An antibody Fv and its variants against a Cytophagales SHSP domain-containing protein

The target is an SHSP domain-containing protein from Cytophagales, possibly a single domain of it. All structures and binding outcomes here are computed, and would need experiments to confirm them.

Target sequence: MPLIRQLQWDELDLLQGLEVIPTEYDDGAGVQYRVEKQGLVLLISLWPATGVVDVTLTHPAADAILLDLRVAVRGTVRYNNDKRGEYLEFPDCVLVSRLGLGEEEAAFSPNLAGRSMLVAVRPHVSIFFE

Starting design: VH: QVQLQESGPGLVKPSETLSLTCTVSGFSVKFFDFHWVRQAPGKGLEWLGVIVPRGGTSYNTPFTSRLTISVDTSKNQFSLKLSSVTAADTAVYYCARSENNSLAHWGQGTLVTVSS VL: EIVLTQSPDFQSVTPKEKVTITCRASQSVYKFLHWYQQKPDQSPKLLIKHASKLESGIPSRFSGSGSGTDFTLTINSLEAEDAATYYCQQSYKSPWTFGQGTKLEIK

Antibody residues carry H: for the heavy chain or L: for the light chain, and target residues have no prefix. Numbering is sequential along each chain.

In the starting design, CDR-H1 lays H:Phe31 and H:Phe32 around the target's Pro60, while H:Lys30 pairs with Asp63. CDR-H2 sets H:Val52 against Thr23, Tyr25 and Gln32, H:Pro53 against Leu43, and H:Arg54 beside Asp68. Two asparagines in CDR-H3 hydrogen-bond to the target's backbone, and the light chain covers Leu12, Leu15, Val20 and Ile21 with aromatic rings. This design is the current lead until a variant improves on it.

1. H:Phe31→Asn/L:Tyr92→Phe changes both chains. H:Phe31 lies against Thr58, Pro60, Asp63 and Ile65, with its backbone bonded to Arg34, and L:Tyr92 rests on Ile21. The predicted verdict is a large loss. The variant cannot be placed reliably on the target. A small, polar asparagine probably covers the phenylalanine's broad site poorly, although the two mutations cannot be judged separately.

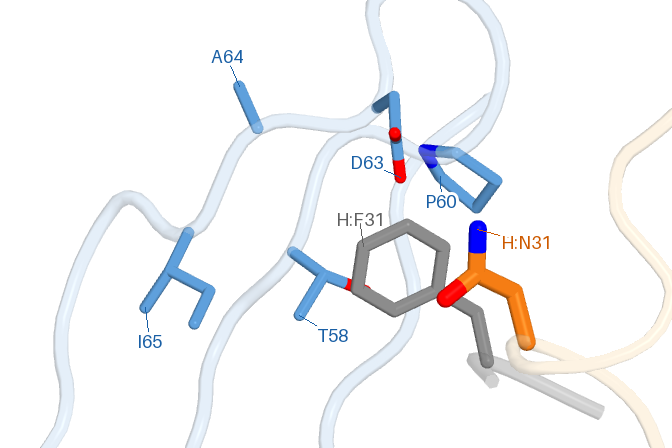
H:Phe31→Asn beside Thr58, Pro60, Asp63 and Ile65, with the old side chain gray, the new one orange and target residues blue. In every panel, a dashed line is a polar contact in that particular model; only those that persist from model to model count as bonds in the text.

2. H:Ser28→Asp alters a CDR-H1 residue that only grazes Asp63. When this mutation is modeled, the complex is destabilized. No dependable structure emerges, but repulsion is a reasonable inference, since the new carboxylate would sit near one on the target.

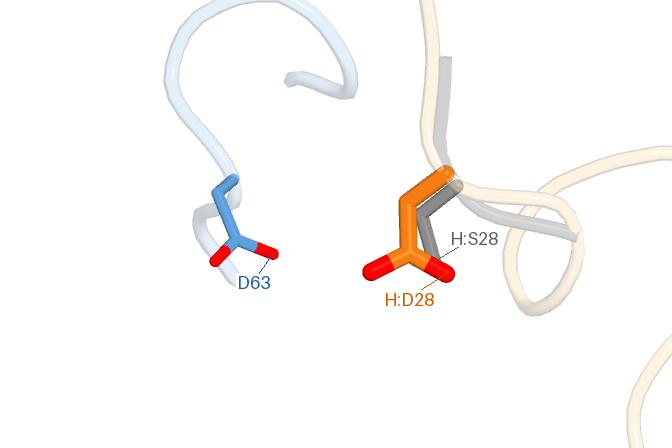
H:Ser28→Asp near the target's Asp63.

3. H:Arg54→Leu/L:Tyr92→Phe replaces an arginine that hydrogen-bonds to Thr56 and forms a salt bridge with Asp68, while lying near the like-charged Arg98. It also takes the hydroxyl from the tyrosine on Ile21. This variant is predicted to associate far less readily than the current lead. Its contacts are uncertain. Leucine may give up the polar bonds without enough packing in return, though the light-chain mutation could contribute.

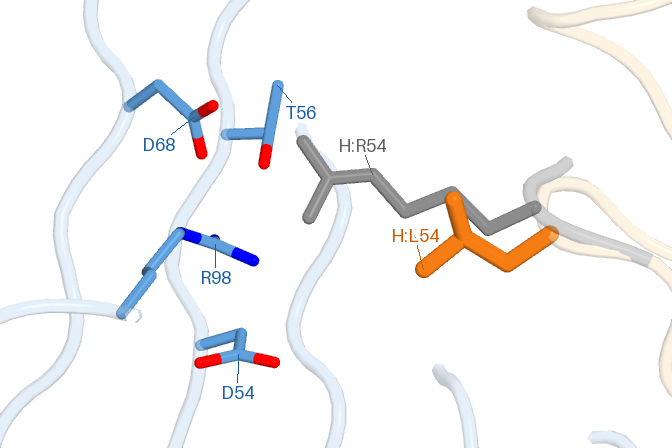
H:Arg54→Leu with the target's Asp54, Thr56, Asp68 and Arg98.

4. H:Glu99→Tyr removes a CDR-H3 acid that touches Glu36, another acid. What it produces in the model is much weaker binding, with no well-defined bound arrangement. Relieving a like-charge pair would ordinarily help, so the old contacts do not explain this result. Perhaps the ring is too bulky for the loop.

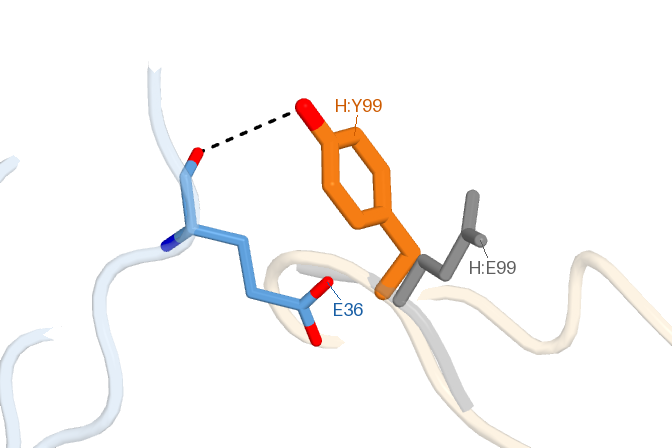
H:Glu99→Tyr next to the target's Glu36.

5. L:Tyr92→Arg exchanges the CDR-L3 ring on Ile21 for a long, positively charged side chain. The computed verdict is roughly neutral, and the mutation is not kept. Arginine leaves Ile21 and forms a salt bridge with Glu11, while L:Tyr30 gains contact with Leu15. The new interactions seem to offset the lost packing.

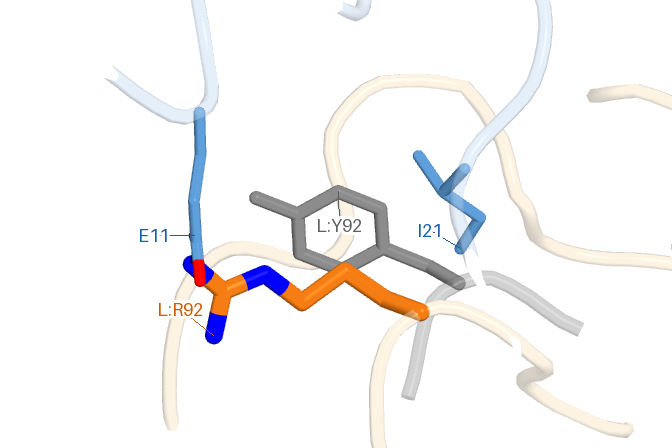
L:Tyr92→Arg with the target's Glu11 and Ile21.

6. H:Gly56→Thr adds a side chain where CDR-H2 brushes Tyr25. Modeling it gives a less stable complex whose geometry is unclear. Glycine fits tight spaces and adopts backbone angles that are difficult for a branched threonine, and either property might matter here.

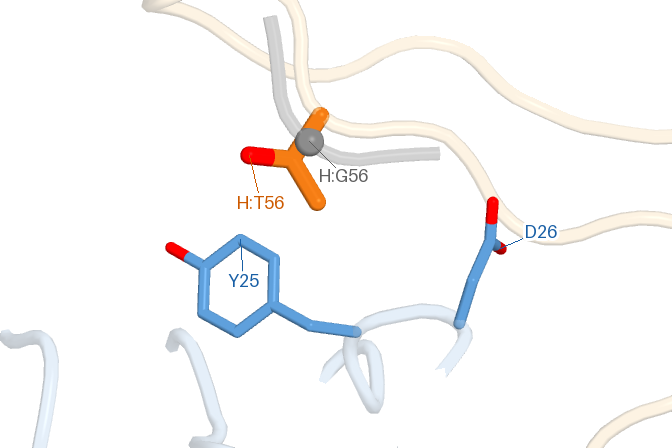
H:Gly56→Thr beside the target's Tyr25 and Asp26.

7. L:Phe32→Ile changes the CDR-L1 ring that spans Leu15, Val20 and Ile21. The variant is expected to bind far less readily than the current lead, and no trustworthy placement is found. Both side chains are hydrophobic, which suggests that this patch needs the reach and flat face of a ring.

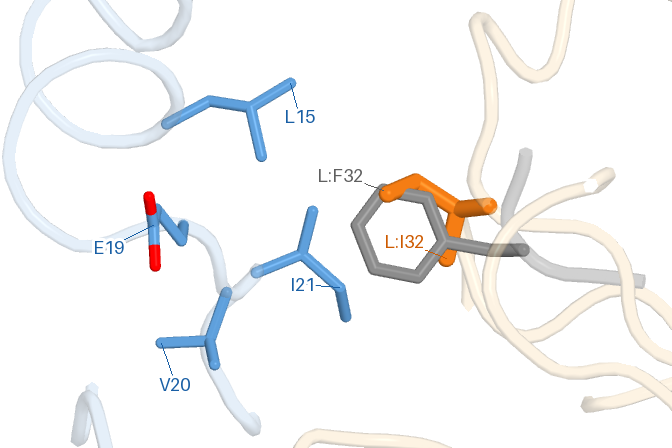
L:Phe32→Ile with the target's Leu15, Glu19, Val20 and Ile21.

8. H:Asn101→Ile/L:Tyr30→Ile replaces an asparagine that touches Ile21 and bonds to its backbone, along with a tyrosine lying on Leu12. What the pair produces is much weaker predicted binding. The new contacts cannot be established. Isoleucine's side chain cannot hydrogen-bond and is shorter than tyrosine's, so either mutation could be responsible.

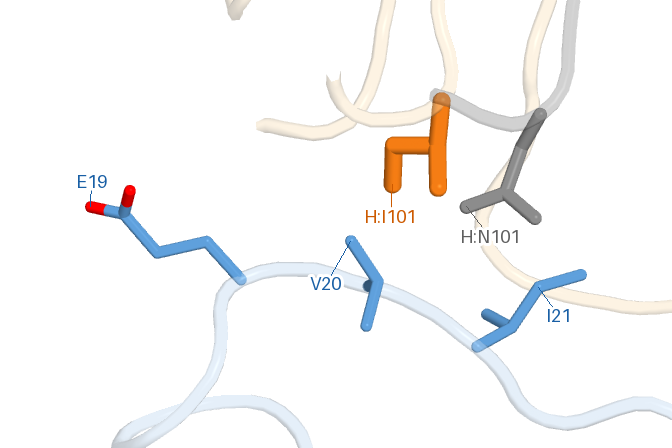
H:Asn101→Ile near the target's Glu19, Val20 and Ile21.

9. H:Asn100→His changes the neighboring asparagine, which hydrogen-bonds to the backbone of Glu36. The predicted verdict is a large loss, and the antibody finds no settled position. Histidine can also hydrogen-bond, but such bonds depend closely on distance and angle, and its larger ring probably cannot match the amide's geometry.

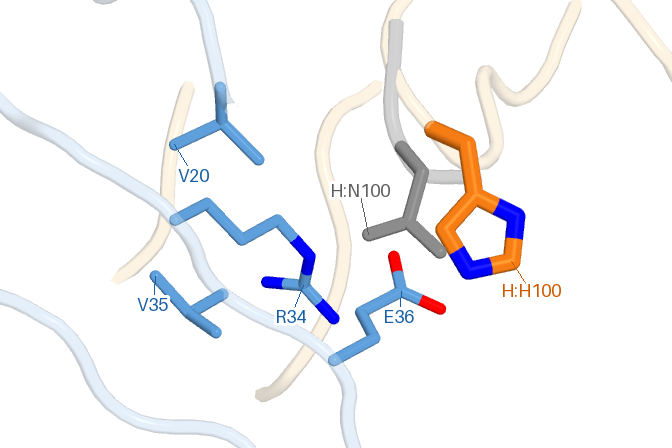
H:Asn100→His with the target's Val20, Arg34, Val35 and Glu36.

10. H:Asp33→Asn/H:Ser98→Glu removes a negative charge from CDR-H1 and adds one to CDR-H3. H:Asp33 lightly touches Thr23, Gln32 and Arg34, and H:Ser98 has no consistent target contact. When the pair is modeled, the complex is greatly stabilized, and this variant becomes the current lead. H:Asn33 keeps the same faint contacts, and H:Glu98 only just reaches Arg34 and Glu36, which hardly explains the gain. However, H:Asn100 now packs against Glu36 and H:Asn101 against Val20, so one or both mutations may help seat CDR-H3.

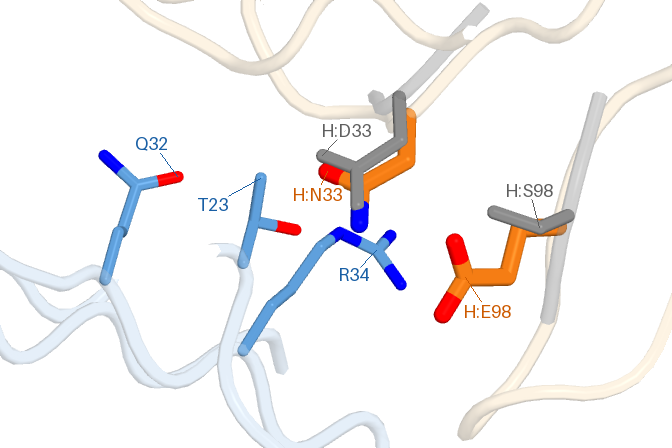
H:Asp33→Asn/H:Ser98→Glu with the target's Thr23, Gln32 and Arg34.

11. H:Glu98→Ser/L:Tyr92→Phe restores serine at the fringe of Arg34 and Glu36 and trims the tyrosine on Ile21. The variant is predicted to associate much less readily than the current lead, and its binding mode is unresolved. This fits a supporting role for H:Glu98. Yet L:Tyr92→Phe also appears in the large losses of variants 1 and 3, so it cannot be assumed harmless.

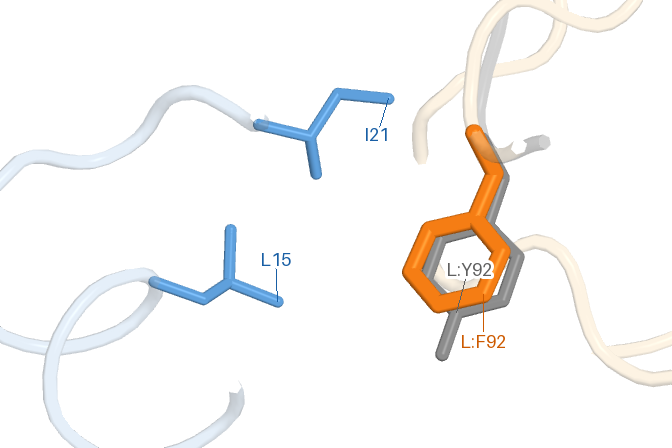
L:Tyr92→Phe beside the target's Leu15 and Ile21.

12. H:Phe32→Tyr adds a hydroxyl to the CDR-H1 ring lying against Arg34 and Pro60. What it produces is tighter computed binding, and it joins H:Asn33 and H:Glu98 in the current lead. Tyrosine touches the same residues and shows no new hydrogen bond, so the contacts leave the gain unexplained. A more polar ring tip may suit the surroundings of Arg34.

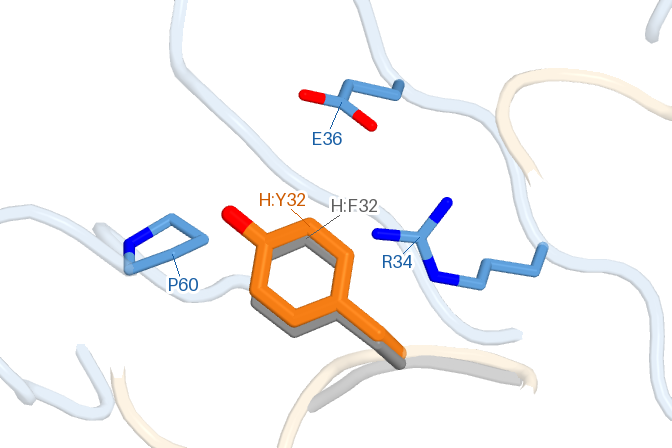
H:Phe32→Tyr with the target's Arg34, Glu36 and Pro60.

13. H:Lys30→Gln neutralizes the salt-bridge partner of Asp63. The modeled verdict is a loss, so lysine stays. Glutamine still hydrogen-bonds to Asp63, but the charge pairing is gone, as is a bond from the backbone of H:Tyr59 to Asp26. Together with variant 2, this suggests that positive charge suits this edge of CDR-H1.

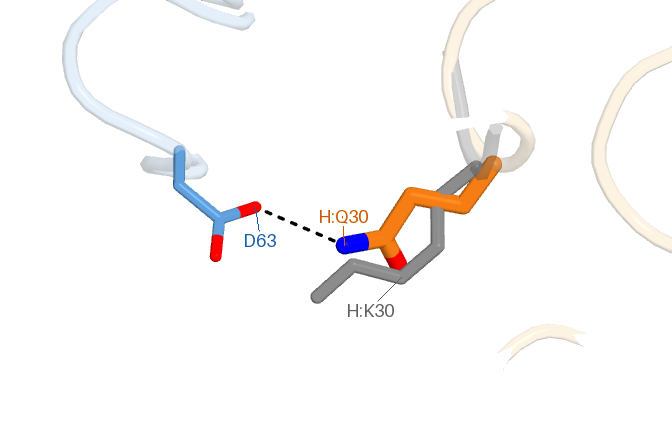
H:Lys30→Gln next to the target's Asp63.

14. H:Pro53→Tyr/L:Tyr92→Met replaces a proline that touches Leu43 and bonds through its backbone to Gln32, as well as the tyrosine on Ile21. When both are modeled, the complex is destabilized, and neither is kept. The new residues preserve those contacts, and H:Phe31 gains Ala64. However, H:Tyr32 loses its contact with Arg34, and H:Tyr59 its backbone bond to Asp26. One or both mutations may shift the antibody at the expense of other sites.

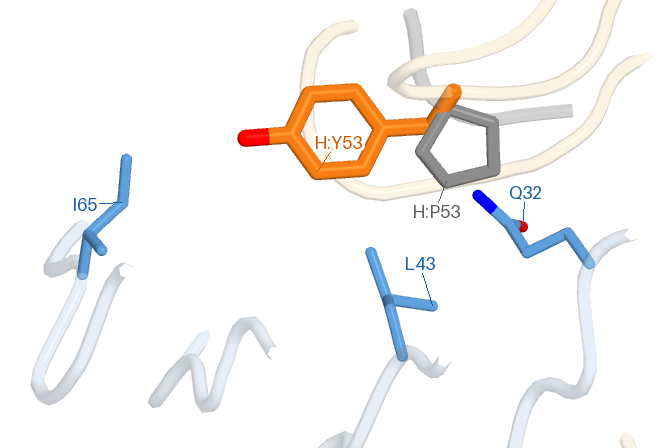
H:Pro53→Tyr with the target's Gln32, Leu43 and Ile65.

15. H:Phe31→Tyr/H:Arg54→Phe alters the ring on Thr58, Pro60, Asp63 and Ile65, and the arginine that pairs with Asp68 near Arg98. This variant is predicted to associate more readily than the current lead and takes its place. H:Tyr31 gives up Ile65, retains the other contacts and adds a hydrogen bond to Asp63. H:Phe54 lies against Leu43 and Thr56. The new bond, the packing and relief from Arg98's repulsion plausibly outweigh the lost salt bridge, though each mutation's share is unknown.

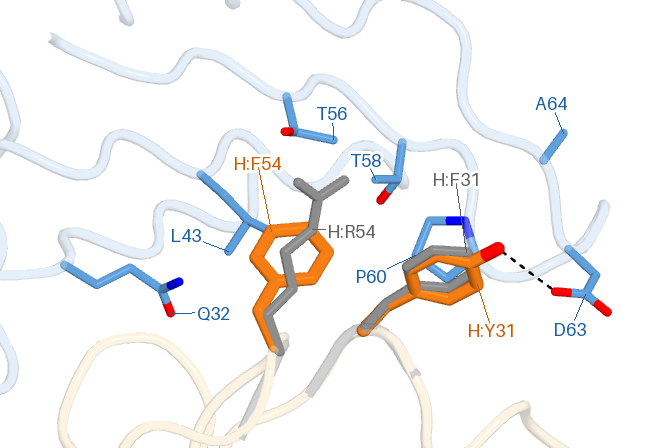
H:Phe31→Tyr/H:Arg54→Phe with the target's Leu43, Thr56, Thr58, Pro60 and Asp63.

16. H:Phe54→Ser/H:Asn101→Gly shrinks the residue on Leu43 and Thr56, and removes the side chain that touches Val20 and Ile21 and bonds to the latter's backbone. What this produces is far weaker predicted binding, so the current lead stands. No reliable complex is obtained. Both smaller residues probably leave gaps, and glycine cannot supply the side-chain hydrogen bond.

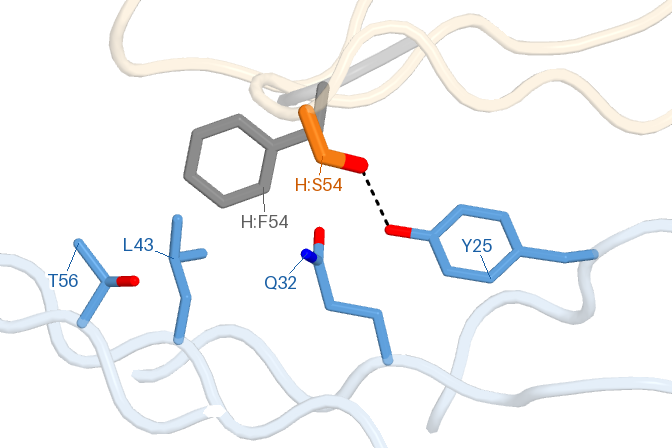
H:Phe54→Ser with the target's Tyr25, Gln32, Leu43 and Thr56.

The best design overall is variant 15, which carries H:Phe31→Tyr/H:Phe32→Tyr/H:Asp33→Asn/H:Arg54→Phe/H:Ser98→Glu and an unchanged light chain. It is predicted to bind far better than the starting design, and its interface is modeled with confidence.

Final design: VH: QVQLQESGPGLVKPSETLSLTCTVSGFSVKYYNFHWVRQAPGKGLEWLGVIVPFGGTSYNTPFTSRLTISVDTSKNQFSLKLSSVTAADTAVYYCAREENNSLAHWGQGTLVTVSS VL: EIVLTQSPDFQSVTPKEKVTITCRASQSVYKFLHWYQQKPDQSPKLLIKHASKLESGIPSRFSGSGSGTDFTLTINSLEAEDAATYYCQQSYKSPWTFGQGTKLEIK

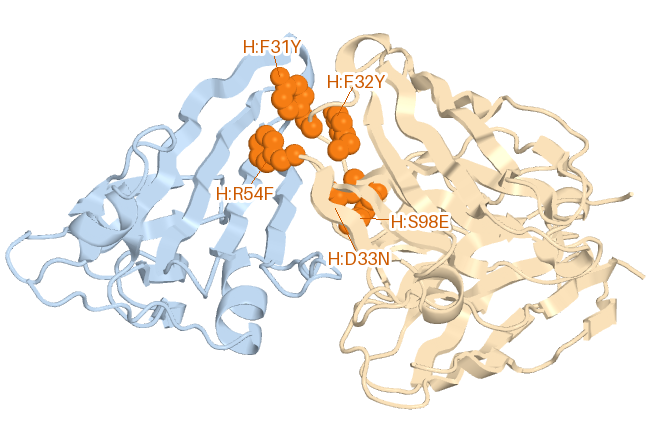
The whole final complex, with the target pale blue, the antibody pale orange and side chains that differ from the start as orange spheres.

Against this target, the predictions favor aromatic rings on the nonpolar patches, supported by well-placed polar groups. In CDR-H1, that means tyrosines at H:31 and H:32 around Pro60, and a positive H:Lys30 facing Asp63. In CDR-H2, they favor H:Pro53 and H:Phe54 on Leu43, the latter assessed together with H:Tyr31. They also favor glycine at H:56, near where the backbones of H:Thr57 and H:Tyr59 bond to Asp26.

In CDR-H3, the preference is for asparagines at H:100 and H:101 that bond to the target's backbone, with the H:Asn33 and H:Glu98 pair apparently helping indirectly. The light chain is best served by a ring at L:32 over Leu15, Val20 and Ile21, while L:92 accepts tyrosine or arginine.

The predictions argue against placing an acid near Asp63, shrinking the main contact rings, or replacing either of those CDR-H3 asparagines. They also disfavor tyrosine at H:99, even though the glutamate it would replace sits beside a like charge.